# Designing a nanobody against a BrnT family toxin

The target is a BrnT family toxin from Thalassospira.

Target sequence: MYEWDDSKNKLNAEKHGVAFEQMERFDWDTAFIIPDDRHTELRWFAIGFIGHRVYAVAFAERGDKVRIISLRKANKREQKRYSDVQT

Starting nanobody, numbered sequentially along the chain: QVQLQESGGGVVGPGGSLRLACAFSGRTSGVNTMAWFRQTPGEERDFVAAIQWRNGITSYGDFVEGRFTITRDNAKNTVNLQMNFLKPEDTADYYCAALVIDDDGTPRIYWGQGTQVTVSS

Predicted structure:
């Protein structure tokens, strides 16, 4: 189950061209996931596929839900990092 | 459901070493990432170290400065944290966490109960 702030979803779609609803298609089984320690709130960073493209997602766990904070296409460094860990 | 149990905490002098262990059990096939966090009273939890379960790739919090090493033992479903050159500011409750991809295909985080590390000056 996903949740998000609707206004942040709209801003994310305007900035990155991707709405948070696309997380229904995100492949968690093959994702590379690490904690993100740059915030006072515990967040996680994942790199993984939506369809044939690699995306980067910032998220947090809230009870039994996954709160989506940001979602965008992975940049070149992130794509390479993801490719390297898959081998 | 994944169950986590930490061990290895204790009291040590400055410059000393401790080795923490976290054993996990239950539905372990979905475990993606194992991690250690720490918390002092009145503060938020700090990220200490993480290891990707399948490939062994590690990451560390900045304050670790090469002093801690996270390792895994896939056969025993155990993750370890070797802590060297301990300082009084390392005093905290240390928590093991598991990020698990549940049956519905989404991540969930399971926490242990914590083990206390005290570095006395």
């Amino acid at each position: 189950m996903y949740e998000w702030d609707d206004s942040k979803n709209k801003l994310n779609a305007e900035k990155h061209g991707v709405a948070f609803e696309q997380m229904e298609r995100f492949d968690w089984d093959t994702a590379f996931i690490i904690p993100d320690d740059r915030h006072t709130e515990l967040r996680w960073f994942a790199i993984g596929f939506i369809g044939h493209r690699v995306y980067a997602v910032a998220f947090a766990e809230r009870g039994d839900k996954v709160r989506i904070i940001s979602l965008r296409k992975a940049n070149k460094r992130e794509q390479k990092r993801y490719s390297d860990v898959q081998t | 459901q994944v169950q986590l149990q930490e061990s290895g905490g204790g009291v040590v002098g400055p410059g000393g070493s401790l080795r923490l262990a976290c054993a996990f059990s239950g539905r372990t096939s979905g475990v993606n990432t194992m991690a250690w966090f720490r918390q002092t009273p009145g503060e938020e939890r700090d990220f200490v170290a993480a290891i990707q379960w399948r490939n062994g790739i590690t990451s560390y919090g900045d304050f670790v400065e090469g002093r801690f090493t996270i390792t895994r033992d896939n056969a025993k479903n155990t993750v370890n944290l070797q802590m060297n050159f301990l300082k009084p500011e390392d005093t905290a409750d240390y928590y093991c966490a598991a990020l698990v991809i549940d049956d519905d295909g989404t991540p969930r985080i399971y926490w242990g109960q914590g083990t206390q590390v005290t570095v006395s000056s």

All structures and mutation effects here come from computational prediction, not from measurement.

## Design 1

What happens when p.Asn32Phe + p.Ile101Tyr places aromatic rings in the binder's CDR1 and CDR3 loops?

Result: The design is predicted to bind far worse than the start, which remains the working design. Binder position 32 loses its hydrogen bond to the target Ala31 backbone, a bond phenylalanine's side chain cannot make. Both rings reach target Trp28, but binder Thr33 also loses its bond to the target Ile33 backbone, suggesting that the added bulk unsettles neighboring contacts.

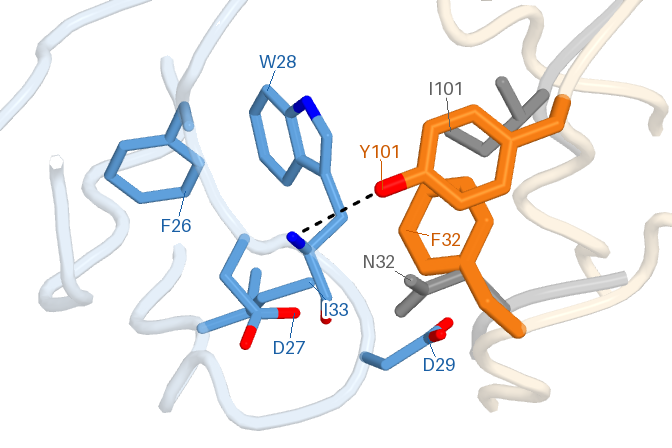
Mutations p.Asn32Phe + p.Ile101Tyr near target Trp28, Asp29 and Ile33, with the old binder laid onto the new pose (old side chains gray, new orange, target blue). Dashes in these pictures mark polar contacts in a single prediction; the discussion ignores those that don't recur across predictions.

## Design 2

How does the binder fare with p.Asn32Asp + p.Ile57Pro, in CDR1 and CDR2?

Result: It scores below the working design. Proline still meets target Val85, but aspartate loses the bond to the target Ala31 backbone. Although shaped like asparagine, it lacks the amide hydrogen-bond donor, which may contribute to the decline.

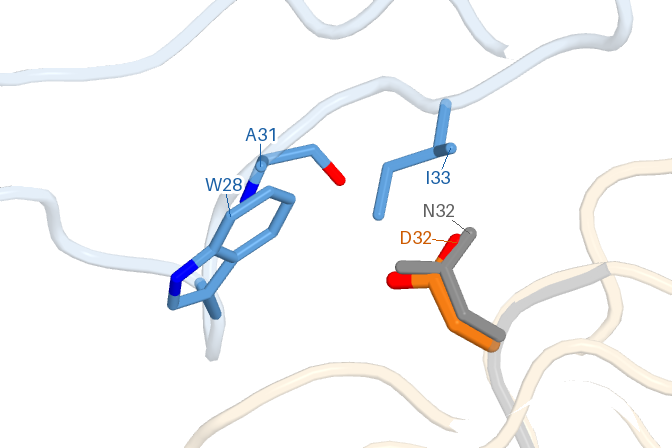
Mutation p.Asn32Asp beside target Trp28, Ala31 and Ile33.

## Design 3

What does p.Ile101Tyr + p.Arg108Ser do in CDR3?

Result: The pair is predicted to diminish binding greatly. Beforehand, binder Ile101 rests on target Trp28 and binder Arg108 grazes target Glu61. The mutant cannot be placed reliably, so its contacts offer no explanation.

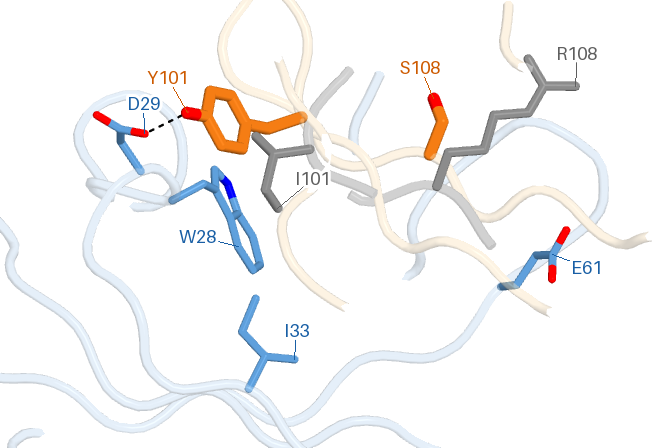
Mutations p.Ile101Tyr + p.Arg108Ser with target Trp28 and Glu61.

## Design 4

What follows from p.Gln52Leu + p.Ile109Val, which removes an amide in CDR2 and shortens a CDR3 side chain?

Result: This is predicted to bind better and becomes the working design. Binder Leu52 stays against target Phe32, and binder Val109 against target Trp44 and Glu61. Hydrogen bonds to target Ile33 and Glu61 disappear, while binder Asn55 gains one to the target Val85 backbone. Nonpolar leucine may suit the aromatic surface, though neither mutation is tested alone.

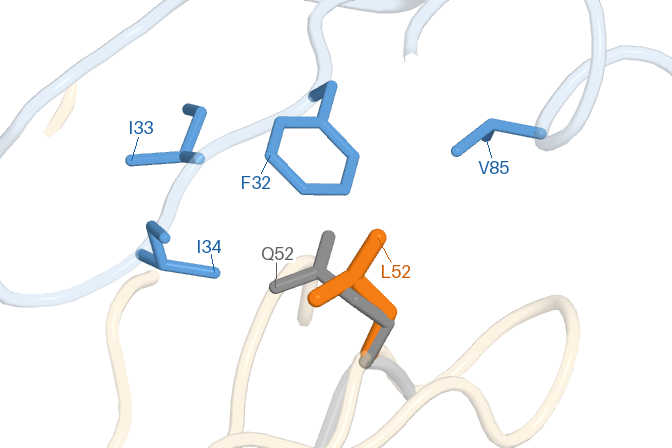
Mutation p.Gln52Leu near target Phe32, Ile33 and Val85.

## Design 5

How does p.Thr33Val + p.Leu99Arg, in CDR1 and CDR3, compare?

Result: It scores far below the working design, and its pose is uncertain. Valine lacks the hydroxyl that bonds to the target Ile33 backbone. Arginine brings charge where leucine nestles among target Ile33, Trp44 and Phe59. Either change could be costly.

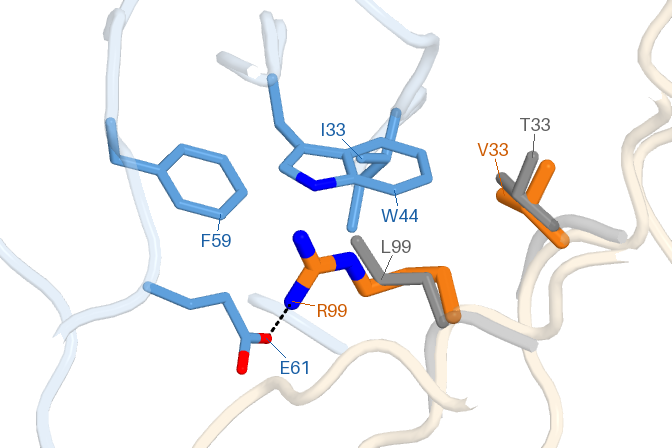
Mutations p.Thr33Val + p.Leu99Arg with target Ile33, Trp44 and Phe59.

## Design 6

What comes of p.Ala35Leu + p.Ile101Thr, adding bulk in CDR1 and polarity in CDR3?

Result: Predicted binding is far worse. Binder Leu35 reaches target Pro35 and Trp44, but the smaller Thr101 only brushes target Trp28. Binder Ala50 and Leu99 also lose contact with target Pro35 and Phe59, respectively, so the new packing may come at the expense of the old.

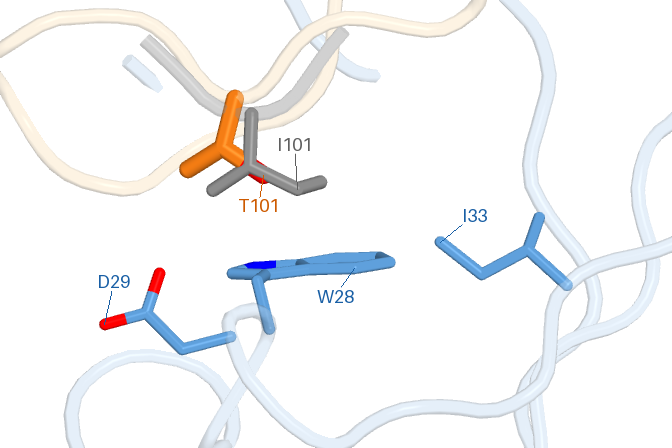
Mutation p.Ile101Thr beside target Trp28, Asp29 and Ile33.

## Design 7

Within CDR2, what is the effect of p.Leu52Gly + p.Ile57Leu?

Result: The design is predicted to bind worse. Glycine has no side chain to cover target Phe32. Binder Leu57 now touches that ring as well as target Val85, apparently without compensating, and binder Asn55 loses its hydrogen bond.

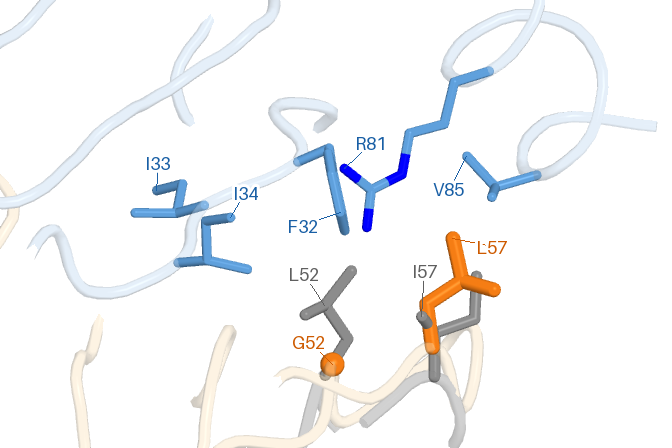
Mutations p.Leu52Gly + p.Ile57Leu near target Phe32 and Val85.

## Design 8

Where does p.Ala35Trp + p.Val109Arg, enlarging side chains in CDR1 and CDR3, leave the binder?

Result: It scores far below the working design, with no dependable pose. Tryptophan may be too large where alanine just reaches target Pro35. Arginine could in principle pair with target Glu61, but may disrupt the packing against target Trp44.

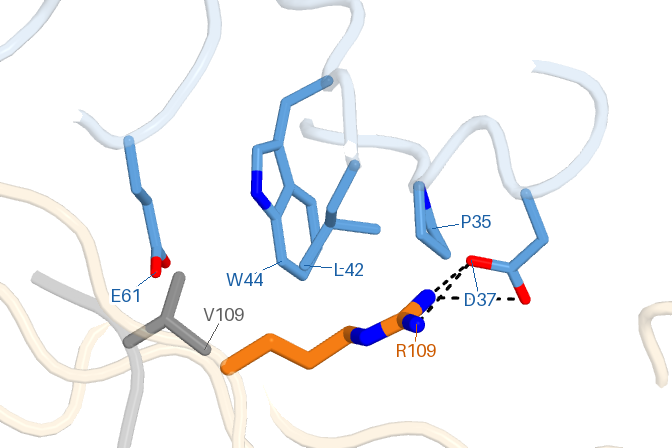
Mutation p.Val109Arg with target Leu42, Trp44 and Glu61.

## Design 9

What about p.Asn32Tyr in CDR1 together with p.Pro107Gly in CDR3?

Result: These are predicted to diminish binding sharply, and the new geometry is unresolved. Tyrosine replaces the amide that bonds to target Ala31. Glycine removes a ring seated among target Trp28, Phe59 and Val66, and probably loosens the loop.

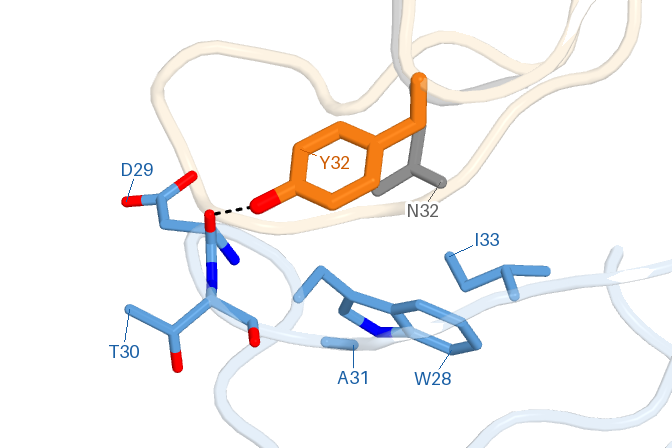
Mutation p.Asn32Tyr near target Trp28, Ala31 and Ile33.

## Design 10

How does CDR3 respond to p.Pro107Ile + p.Arg108Lys?

Result: The mutant is predicted to bind far worse. Isoleucine keeps proline's target partners, Trp28, Phe59 and Val66, while lysine loses only faint contacts with target Glu61 and Gly63. These differences hardly explain the drop. Proline's restraint on loop shape may matter.

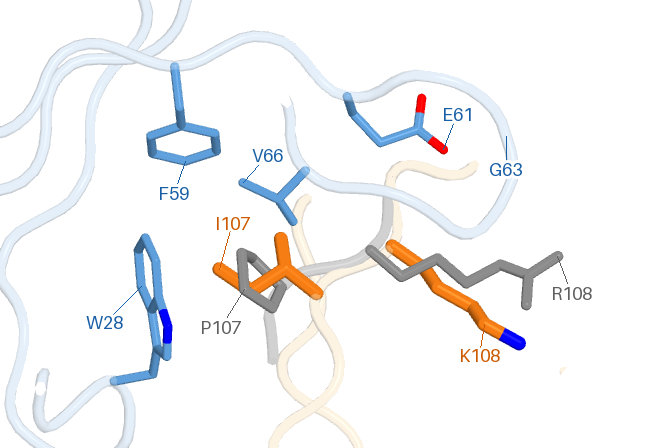
Mutations p.Pro107Ile + p.Arg108Lys with target Trp28, Phe59, Glu61 and Val66.

## Design 11

What changes with p.Ser59Asn + p.Thr106Leu, in CDR2 and CDR3?

Result: The pair is predicted to boost binding and joins the working design. Binder Asn59 reaches target Ile34, where serine has no stable contact. Binder Leu106 lies against target Met1 and Tyr2, which threonine only skims. A larger nonpolar side chain plausibly suits these hydrophobic neighbors.

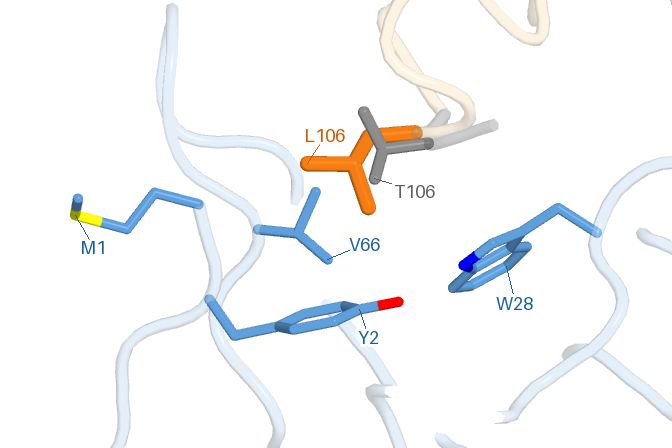
Mutation p.Thr106Leu beside target Met1, Tyr2 and Trp28.

## Design 12

What if p.Asn32Glu + p.Arg108Gly adds negative charge to CDR1 and removes positive charge from CDR3?

Result: This scores below the working design. Binder Glu32 gives up both the bond to target Ala31 and the packing with target Ile33, and lies near target Asp29, where like charges may repel. Binder Gly108 remains marginal to the interface.

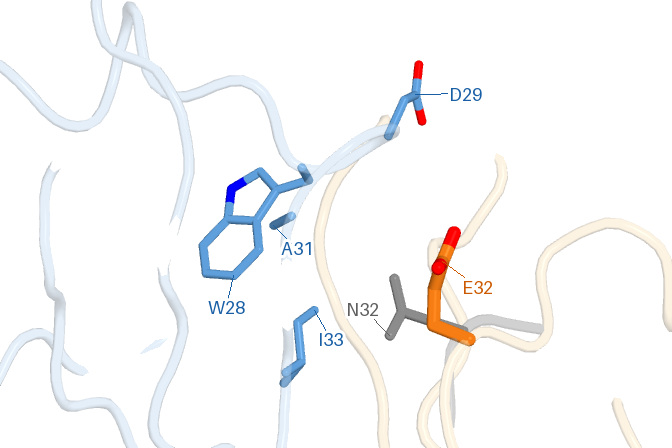
Mutation p.Asn32Glu near target Asp29, Ala31 and Ile33.

## Design 13

Does shortening two CDR2 side chains with p.Leu52Val + p.Asn59Ser matter?

Result: Predicted binding is about the same, and the working design stands. Valine still touches target Phe32, now joined by binder Ile57. Serine nearly lets go of target Ile34, suggesting that this contact contributes little.

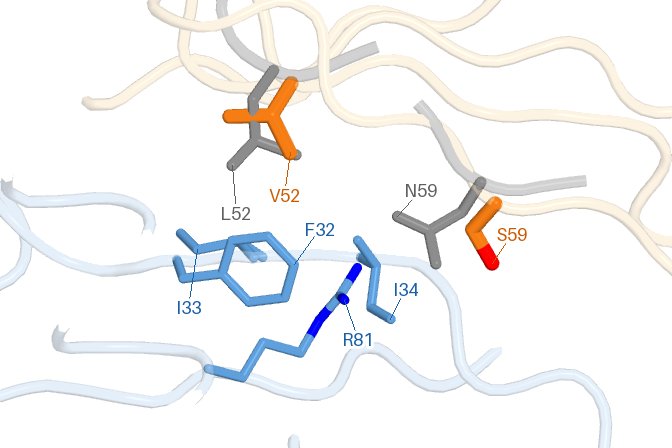
Mutations p.Leu52Val + p.Asn59Ser with target Phe32 and Ile34.

## Design 14

What does p.Leu52Tyr + p.Asn55Ser bring to CDR2?

Result: It scores above the working design and replaces it. Binder Tyr52 keeps the contact with target Phe32, extends to target Ala31 and Val85, and hydrogen-bonds to target Gln86 and the Ala31 backbone. Binder Ser55 preserves the bond to the target Val85 backbone. A ring bearing a hydroxyl seems suited to this partly polar patch, although the two mutations are not separated.

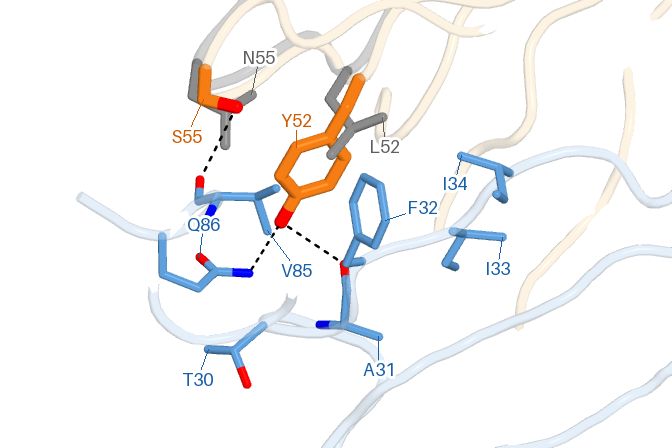
Mutations p.Leu52Tyr + p.Asn55Ser among target Ala31, Phe32, Val85 and Gln86.

## Design 15

How does p.Thr33Arg + p.Gly105Leu, in CDR1 and CDR3, turn out?

Result: It is predicted to bind far worse, and no trustworthy pose emerges. Long, charged arginine may not fit where threonine bonds to the target Ile33 backbone. Leucine could also strain the loop where glycine passes target Trp28.

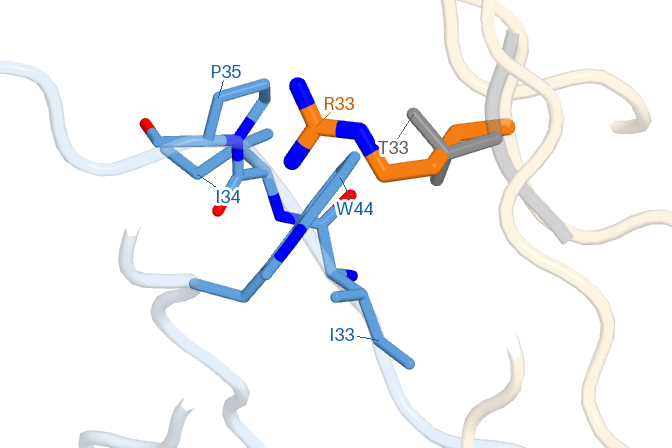
Mutation p.Thr33Arg near target Ile33, Pro35 and Trp44, with the variant laid onto the earlier pose.

## Design 16

What happens with p.Asn32His + p.Leu106Thr, a CDR1 change paired with a CDR3 reversion?

Result: The design scores far below the working design. Histidine retains asparagine's contacts, but binder Thr106 loses target Met1. Binder Tyr52 also leaves target Ala31 and Val85, bonding instead to the target Ile33 backbone. Either the lost packing or this rearrangement could be responsible.

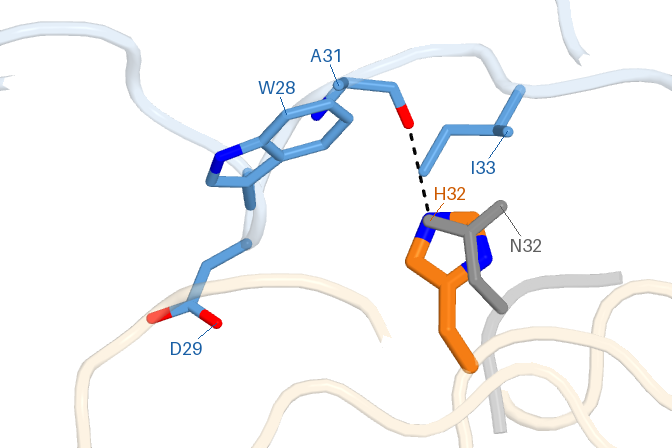
Mutation p.Asn32His beside target Trp28, Ala31 and Ile33.

## Design 17

What is the outcome of p.Arg54Tyr + p.Pro107Thr, in CDR2 and CDR3?

Result: The pair is predicted to diminish binding greatly. Binder position 54 loses its hydrogen bond to target Gln86, and binder Ser55 its bond to target Val85. Binder Thr107 gains a bond to target Glu61 but leaves target Val66, so both loops give up contacts that may matter.

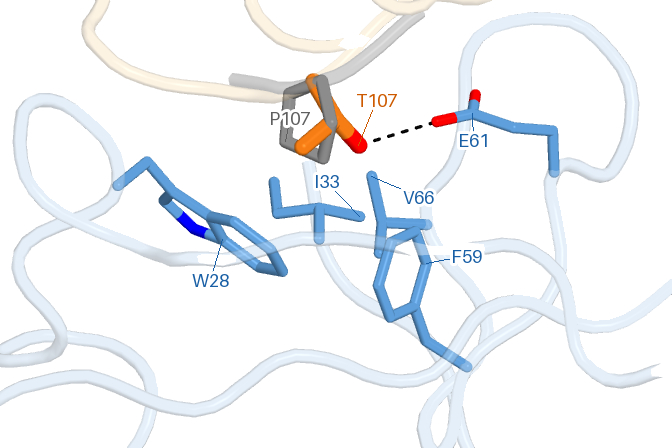
Mutation p.Pro107Thr with target Trp28, Phe59, Glu61 and Val66.

## Design 18

What does trimming CDR2 with p.Ala50Gly + p.Asn59Ala do?

Result: It scores about level with the working design, which is retained. Binder positions 50 and 59 lose contact with target Pro35 and Ile34, respectively, so both contacts appear dispensable here.

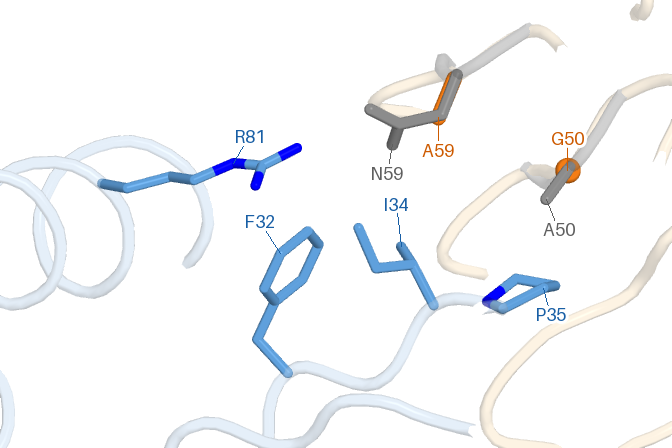
Mutations p.Ala50Gly + p.Asn59Ala near target Ile34 and Pro35.

## Design 19

How does the binder fare with p.Asn59Leu + p.Ile101Phe, in CDR2 and CDR3?

Result: It is predicted to bind far worse. Leucine keeps the contact with target Ile34, and phenylalanine touches target Ile33 as well as Trp28, while binder Ser55 loses its bond to target Val85. The contacts do not readily explain so large a decline.

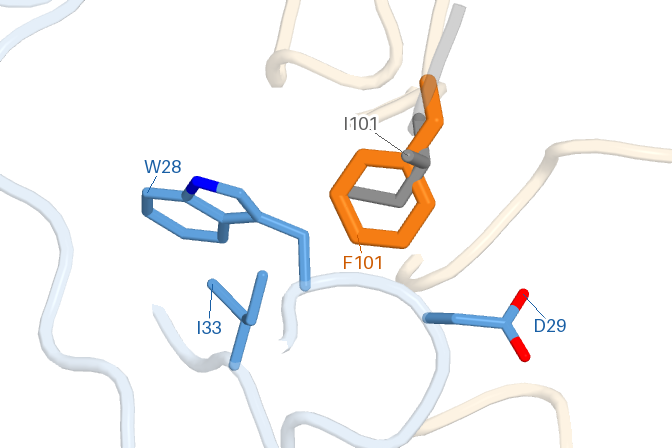
Mutation p.Ile101Phe beside target Trp28, Asp29 and Ile33.

## The final design

Design 14 is the best overall and is predicted to bind far better than the start. It carries p.Gln52Tyr + p.Asn55Ser + p.Ser59Asn + p.Thr106Leu + p.Ile109Val, and its interface is modelled with confidence.

Final sequence: QVQLQESGGGVVGPGGSLRLACAFSGRTSGVNTMAWFRQTPGEERDFVAAIYWRSGITNYGDFVEGRFTITRDNAKNTVNLQMNFLKPEDTADYYCAALVIDDDGLPRVYWGQGTQVTVSS

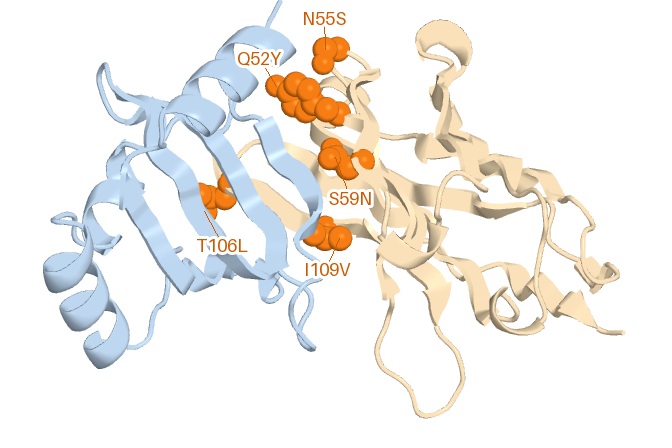
The final complex, with the target pale blue, the binder pale orange and side chains that differ from the start as orange spheres.

## What this target wants from a binder

Because the mutations come in pairs, preferences at single positions are inferences.

In CDR3, the predictions favor medium-sized nonpolar side chains. Binder Leu99, Ile101, Pro107 and Val109 cover a surface formed by target Trp28, Ile33, Trp44, Phe59 and Val66, and binder Leu106 extends that cover to target Met1 and Tyr2. The binder's framework aromatics Phe37, Phe47 and Trp111, never varied, add packing around target Pro35 and Leu42.

In CDR1, the predictions favor compact hydrogen-bonding residues, Asn32 and Thr33, facing the target backbone. In CDR2, they favor Tyr52 against target Phe32, with binder Arg54 and Ser55 bonding to target Gln86 and Val85. Binder positions 50 and 59 tolerate smaller residues.

The predictions argue against replacing binder Asn32, Thr33, Ile101 or Pro107, enlarging Ala35, stripping the side chain from position 52, or placing arginine at 99 or 109. They favor adding contacts only where the existing packing and most hydrogen bonds to the target backbone survive.